The target is a PH domain-containing protein from Hyphomicrobiales.

Target sequence: MDSISRYHLSAHEAGLWNVIDTTTGGPAEVEVDGKFMLLYKLPREEAEGWSRTLNAGLGAHRPSRAKP

Starting nanobody, numbered sequentially along its chain: EVQLAESGGGLVEPGGSLRLSCAASGRFSSIWLAGWGRQAPGKQRELVATIDSDGRTSYVDSVKGRFTISRDNAKNTVYLQMNSLKPEDTAVYYCNANYDTPDGTARNSWGQGTQVTVSS

Computed backbone of the complex, before any changes:
Amino acid sequence: MDSISRYHLSAHEAGLWNVIDTTTGGPAEVEVDGKFMLLYKLPREEAEGWSRTLNAGLGAHRPSRAKP
Amino acid sequence: EVQLAESGGGLVEPGGSLRLSCAASGRFSSIWLAGWGRQAPGKQRELVATIDSDGRTSYVDSVKGRFTISRDNAKNTVYLQMNSLKPEDTAVYYCNANYDTPDGTARNSWGQGTQVTVSS
């Protein structure tokens, strides 16, 4: 029996979507180009892309945290 | 801040049903995602059901077909109908709301929780 994904898509209004972090209950937060952003009110394709990336463990550990 | 008041928890036998309610109050322009999370002893709290502003619902696989989330926008109240309860559903259940403040800022709040115990 497969687990539910940590990062879940939720429709917002006006055709926009959110990526919800199921451990916090709120929009996932990522770092892009040195700035934090909430994955909130995104175009659907963009939200789907983030959901796939984060559930694969890629975005949360590497692109958004380029400090080593 | 939004205040969330849960009710409806209790002790129930396996296979039983409970209905949880969550009333929202406070300063908000819209609640665009509401949900229920649960925290079993020794585990992280996790969302198990959500309902968005369009009425779309989402569930974790472990509760699909057994739990139903709904909302009454006139009362700012969210419900979780829990059927076919199992001992592994035992947890504190928390209401969750994602809302915009009147000035347009996104916020997330959790309630104080209501205990659900499923035991024979």
């Amino acid at each position: 029996m497969d687990s539910i994904s940590r990062y879940h898509l939720s429709a917002h209004e006006a055709g926009l979507w959110n990526v919800i972090d199921t451990t916090t209950g709120g929009p996932a937060e990522v770092e892009v180009d040195g700035k934090f952003m909430l994955l909130y009110k995104l175009p659907r394709e963009e939200a789907e892309g983030w959901s796939r990336t984060l559930n694969a463990g890629l975005g949360a550990h590497r692109p958004s945290r380029a400090k080593p | 801040e939004v205040q969330l008041a849960e009710s409806g928890g209790g002790l129930v036998e396996p296979g039983g049903s409970l209905r949880l309610s969550c009333a929202a109050s406070g300063r908000f322009s819209s609640i665009w995602l509401a949900g229920w999370g649960r925290q079993a002893p020794g585990k992280q709290r996790e969302l198990v059901a959500t309902i968005d502003s369009d009425g779309r619902t989402s569930y974790v696989d472990s509760v699909k077909g057994r739990f139903t989330i709904s909302r009454d926008n006139a009362k700012n109240t969210v419900y979780l109908q829990m059927n076919s309860l199992k001992p592994e559903d035992t947890a504190v259940y928390y209401c969750n709301a994602n809302y915009d403040t009147p000035d347009g800022t996104a916020r997330n709040s959790w309630g104080q929780g209501t205990q659900v115990t499923v035991s024979s």

All structures and binding outcomes here are computed predictions, not laboratory measurements.

## Round 1

The binder's Trp32 lies against the target's His12, Asn18, Pro27 and Tyr40, and its Leu33 against Ser10 and Ile20. Asp52 and Asn98 hydrogen-bond to the target backbone at Ala11 and Gly25, respectively. What does Trp32His + Leu33His + Asp52Ser + Asn98Tyr do?

It scores below the starting design, with no reliable pose. Losing two hydrophobic side chains may hurt, but the four effects cannot be separated.

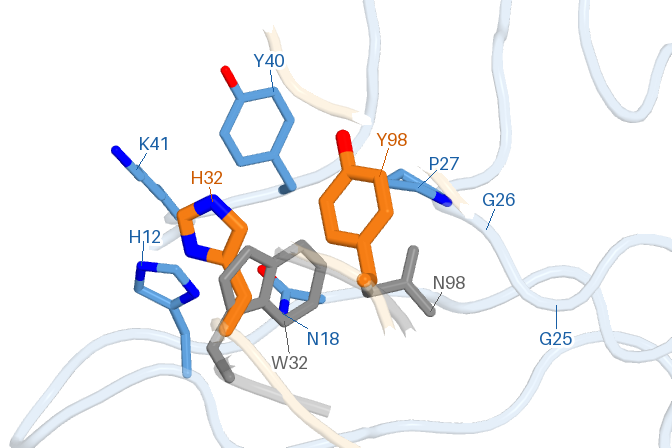
Trp32His and Asn98Tyr near the target's His12, Gly25 and Tyr40, with old side chains gray, new ones orange and target residues blue. The close-ups each come from a single predicted structure, whose polar contacts are dashed; the description keeps to bonds found in a majority of the models.

## Round 2

What happens with Trp32Phe alone, a smaller ring facing those same four target residues?

It scores about level with the start and is not kept. Phe32 retains the target's His12 and Asn18 but lets go of Pro27 and Tyr40. Gains and losses elsewhere may cancel out.

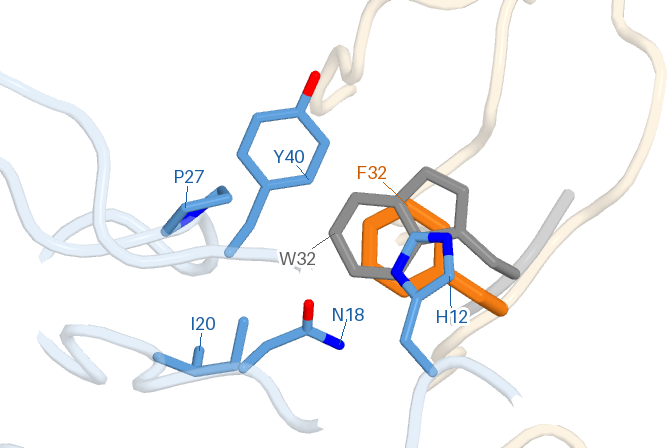
Trp32Phe beside the target's His12, Asn18, Pro27 and Tyr40.

## Round 3

In CDR3, Arg107 has no lasting contact, while Asn108 hydrogen-bonds to the target's Gly25 backbone and touches Gly26. How does Arg107Gly + Asn108Phe fare?

The pair scores above the start and becomes the running best. Gly107 makes no steady contact, but Phe108 covers the target's Gly25, Gly26 and Pro27. Glycines leave their backbone exposed, which plausibly suits a flat ring, though either replacement could be responsible. The pose also shifts: the binder's Asn96 gains a bond to Gly25 and Asp100 one to His12, while Asp52 loses Ala11.

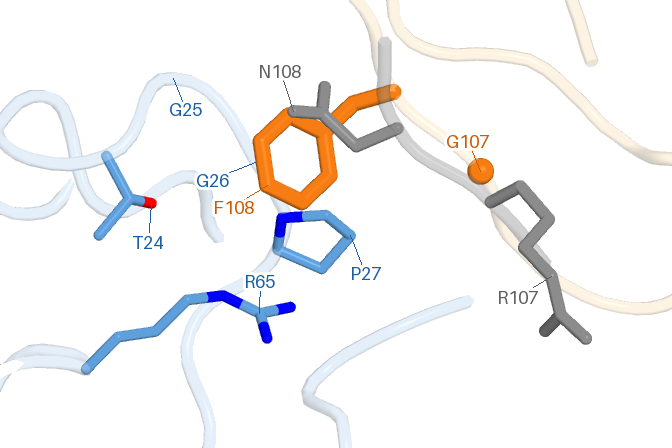
Asn108Phe and Arg107Gly by the target's Gly25, Gly26 and Pro27.

## Round 4

The binder's Ser53 and Asn98 hydrogen-bond to the target backbone at His12 and Gly25, respectively. What comes of Ser53Val + Asn98Tyr?

This scores far below the running best and finds no convincing pose. Valine has no hydroxyl, and tyrosine may be too bulky for Asn98's place, so both bonds are probably lost.

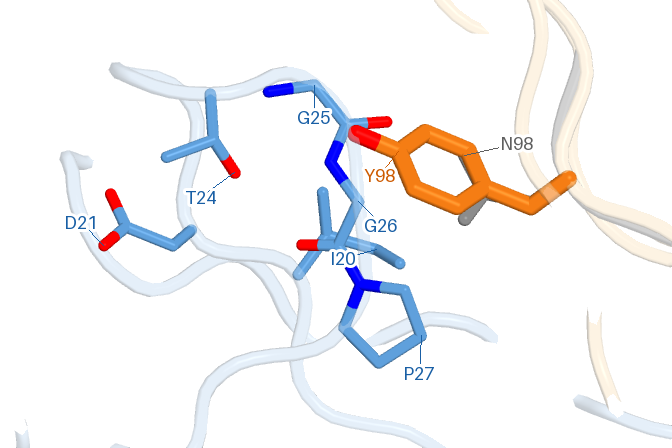
Asn98Tyr overlaid on the earlier pose, near the target's Thr24, Gly25 and Gly26.

## Round 5

Besides Leu33 on the target's Ile20 and Ser53 on its His12, the binder has Ser58 against Asp2 and Ile4, and Asp100 bonded to His12 and Tyr40. Where does Leu33Pro + Ser53Val + Ser58Gly + Asp100Ser land?

It lands far below the running best, without a dependable pose. Proline and glycine may unsettle the binder's strands, and serine may not reach Asp100's partners.

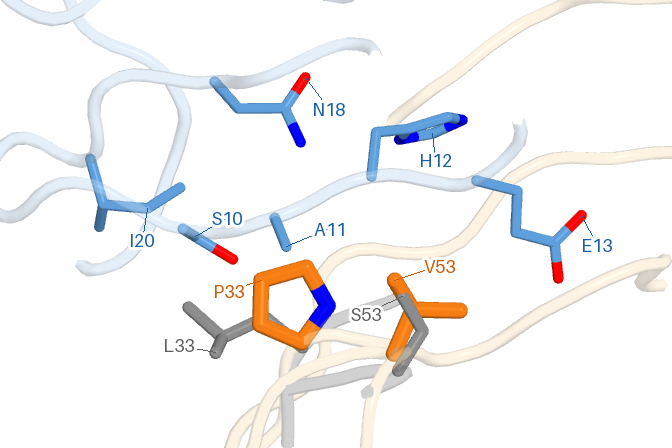
Leu33Pro and Ser53Val overlaid on the earlier pose, near the target's Ser10, His12 and Ile20.

## Round 6

What if both serines, one at the target's His12 and the other at its Asp2 and Ile4, become rings through Ser53Tyr + Ser58Tyr?

The variant scores far below the running best, and its placement is uncertain. One or both sites may lack room for tyrosine.

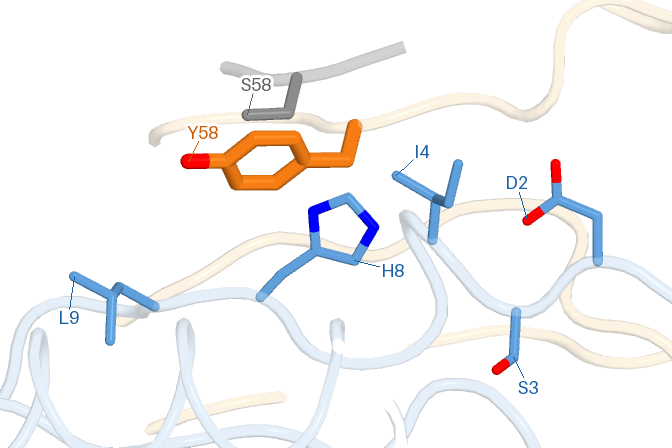
Ser58Tyr near the target's Asp2, Ile4 and His8.

## Round 7

The binder's Thr57 pairs backbone to backbone with the target's Asp2. Does Thr57Ile matter?

It does, scoring above the running best and replacing it. Ile57 keeps the same bond, while the binder's Asp52 and Asp54 gain contact with the target's Ala11, and Asp61 bonds to Ser3. The side chain has no new partner to explain this, so it may help indirectly by settling CDR2.

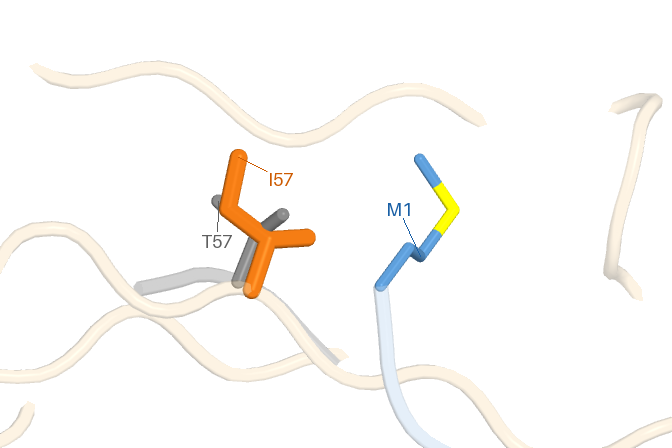
Thr57Ile beside the target's Met1.

## Round 8

The binder's Asp52 holds the target's Ala11, and Asp100 its His12 and Tyr40. Tyr59 rests on the target's Met1 and pairs with the backbone of Asp2 and Ile4. What follows from Asp52Glu + Tyr59Lys + Asp100His?

The score falls far below the running best, and no clear pose emerges. Altered reach or charge could disrupt any of the three sites.

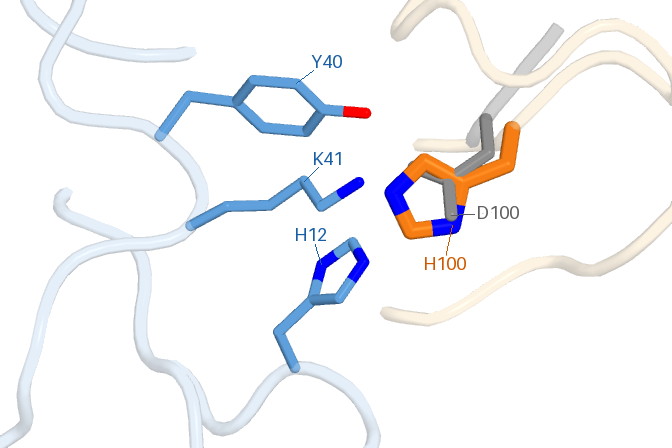
Asp100His overlaid on the earlier pose, near the target's His12, Tyr40 and Lys41.

## Round 9

The binder's Trp32 now touches the target's Ile20 as well as its original four partners, Ala34 has no steady contact, and Asp52 bonds to Ala11. How does Trp32Phe + Ala34Met + Asp52Thr compare?

It scores above the running best and is carried forward. Phe32 meets the target's His12, Asn18 and Tyr40, Thr52 only grazes Ser10 and Ala11, and Met34 has no steady partner. These contacts do not explain the gain. Since Trp32Phe was neutral earlier, the other replacements or their combination may matter.

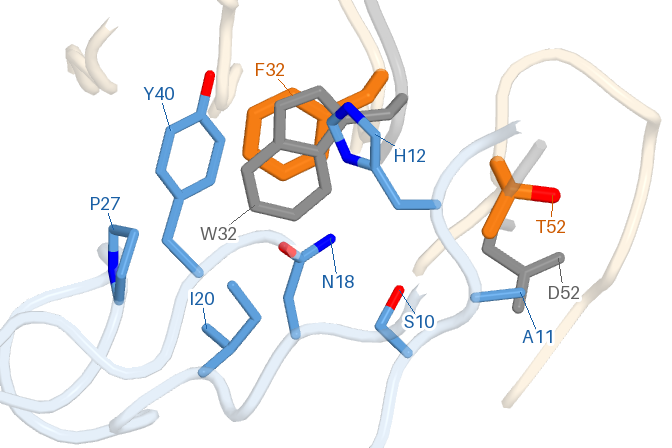
Trp32Phe and Asp52Thr near the target's Ala11, His12, Asn18 and Tyr40.

## Round 10

The binder's Ala106 leans on the target's Tyr40. What does Ala106Pro change?

The score is about the same, so alanine stays. Proline adds contact with the target's Leu38, but the binder's Thr50 and Thr105 lose hydrogen bonds to His8 and Tyr40, perhaps offsetting it.

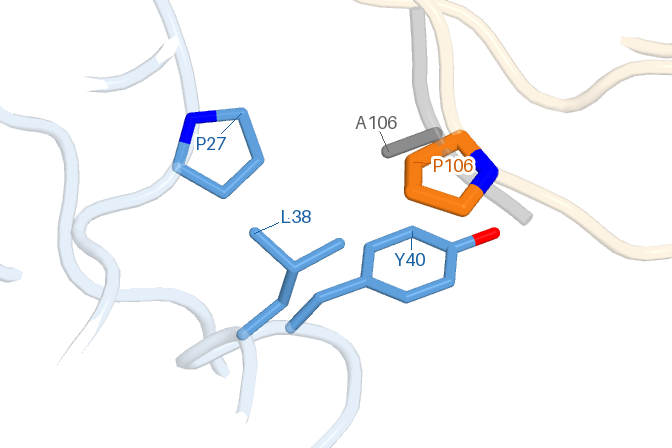
Ala106Pro beside the target's Pro27, Leu38 and Tyr40.

## Round 11

The binder's Arg56 touches the target's Ala11, Ser58 and Tyr59 line its first few residues, and Asn96 bonds to its Gly25. What is the effect of Arg56Pro + Ser58Lys + Tyr59Trp + Asn96Gly?

The combination scores far below the running best, with no trustworthy pose. Proline and two larger side chains could distort the CDR2 pairing, while glycine removes Asn96's amide.

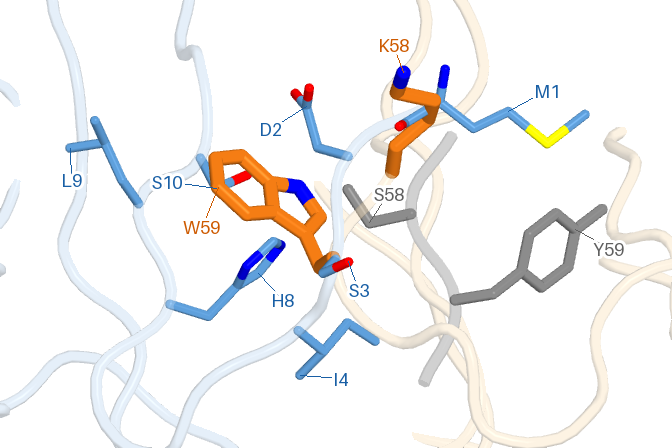
Tyr59Trp and Ser58Lys overlaid on the earlier pose, along the target's Met1 to Ile4.

## Round 12

With the binder's Tyr59 on the target's Met1, Asn96 bonded to Gly25 and Phe108 spanning Thr24 to Gly26, how does Tyr59Gln + Asn96Gly + Phe108Tyr do?

It also scores far below the running best and has no settled placement. Asn96Gly is shared with the last round, but so is the loss of Tyr59, so neither can be singled out.

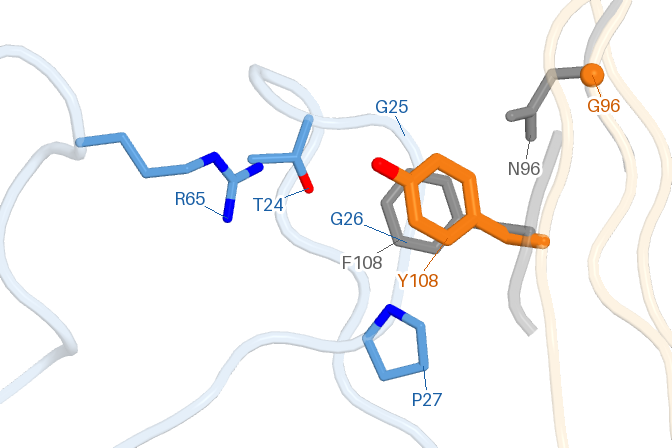
Phe108Tyr and Asn96Gly overlaid on the earlier pose, near the target's Thr24 to Pro27.

## Round 13

The binder's Phe32, Tyr59 and Phe108 rest on the target around His12, Met1 and Gly25, respectively. Asp100 bonds to His12 and Tyr40 but sits near the target's similarly charged Glu13. What about Phe32Leu + Tyr59Ile + Asp100Glu + Phe108Glu?

Its score is far below the running best, and the pose is unresolved. Removing three rings probably costs packing, and glutamate at 100 keeps the negative charge.

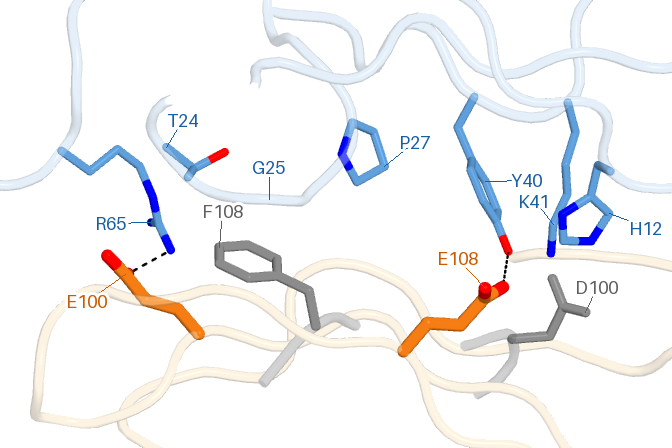
Phe108Glu and Asp100Glu near the target's His12, Gly25 and Tyr40.

## Round 14

The binder's Ser53 and Asp103 currently lack steady contacts, Ile57 pairs with the target's Asp2 backbone, and Gly104 brushes its Tyr40. What does Ser53Gly + Ile57Leu + Asp103Glu + Gly104Asp bring?

It scores above the running best and takes its place. Asp104 forms a salt bridge with the target's Lys41, a plausible but unisolated source of the gain. Leu57 keeps the backbone bond, while Gly53 and Glu103 have no steady partners. The binder's Leu47 also regains a backbone bond with the target's Thr22, and Ser58 replaces Thr50 in bonding to His8.

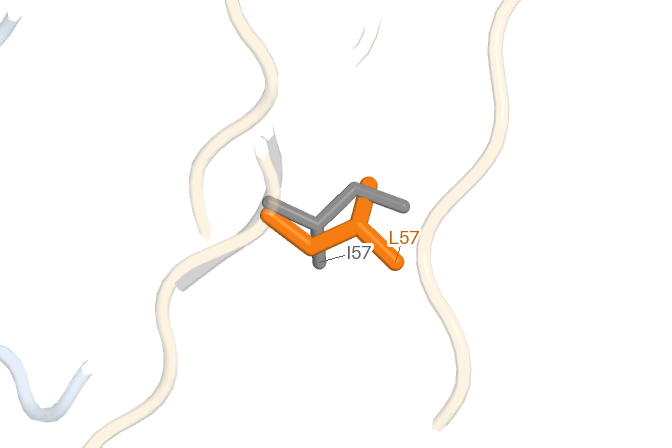
Ile57Leu, with no target residue close enough to be drawn.

## Round 15

The binder's Leu57 pairs with the target's Asp2, Ser58 bonds to His8, and Asp100 to His12 and Tyr40. How does Leu57Tyr + Ser58His + Asp100Phe turn out?

It scores far below the running best, yielding no credible pose. Phenylalanine removes the charge near the target's Glu13 but cannot make Asp100's hydrogen bonds, and histidine may crowd position 58.

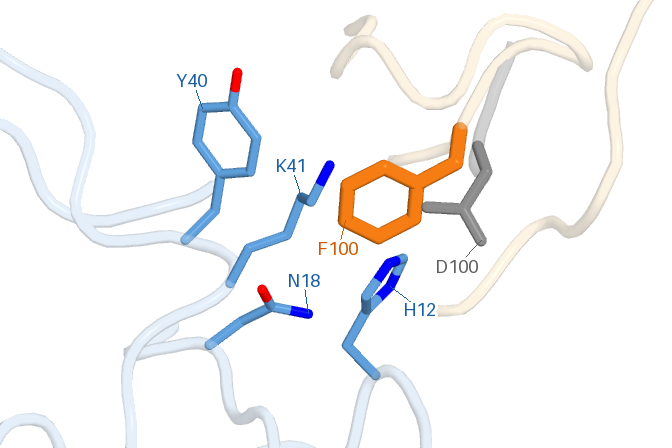
Asp100Phe near the target's His12, Asn18 and Tyr40.

## Round 16

The binder's Leu33 sits against the target's Ile20. What does Leu33Gln do?

It scores below the running best and is dropped. Gln33 hydrogen-bonds to the target's Ser10 but leaves Ile20, and the binder's backbone bonds from Leu47 to Thr22 and from Leu57 to Asp2 disappear. The polar bond apparently cannot make up for the hydrophobic contact.

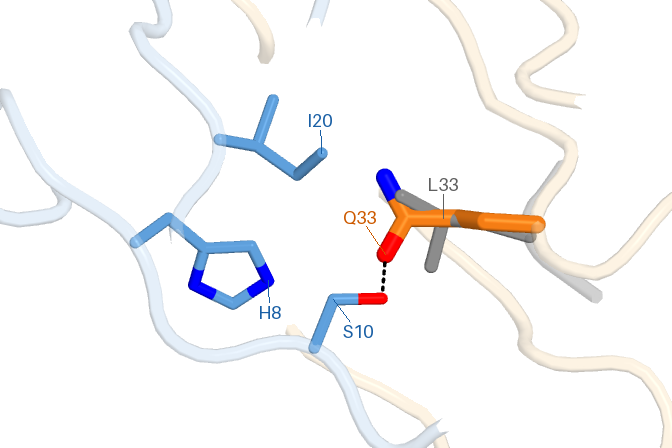
Leu33Gln near the target's His8, Ser10 and Ile20.

## What this target wants

The best design comes from round 14 and also carries the replacements from rounds 3, 7 and 9, with position 57 ending as leucine. It scores far above the start, with a confidently predicted interface.

Final sequence: EVQLAESGGGLVEPGGSLRLSCAASGRFSSIFLMGWGRQAPGKQRELVATITGDGRLSYVDSVKGRFTISRDNAKNTVYLQMNSLKPEDTAVYYCNANYDTPEDTAGFSWGQGTQVTVSS

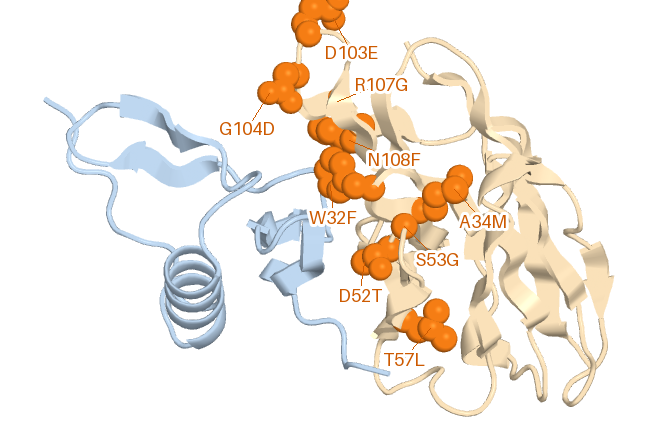
The final complex, with the target pale blue, the binder pale orange and side chains that differ from the start as orange spheres.

The predictions favor hydrophobic leucine at binder position 33 against the target's Ile20, and an aromatic ring at 32 by His12, Asn18 and Tyr40. Binder residues 57 to 59 follow the target's N-terminus, with leucine or isoleucine at 57, a small serine at 58 and tyrosine at 59.

The target's loop from Thr22 to Gly26 is held by the binder's Leu47, the rings of Phe108 and Trp110, and the amides of Asn96 and Asn98. Acidic side chains at 100 and 104 complete the modelled interface, Asp100 bonding to the target's His12 and Tyr40, and Asp104 to its Lys41.

The predictions argue most directly against polar glutamine at 33. They also discourage bulk at 53, 58 and 98 and replacing Tyr59, Asn96 or Asp100, although those changes were only tried in combinations.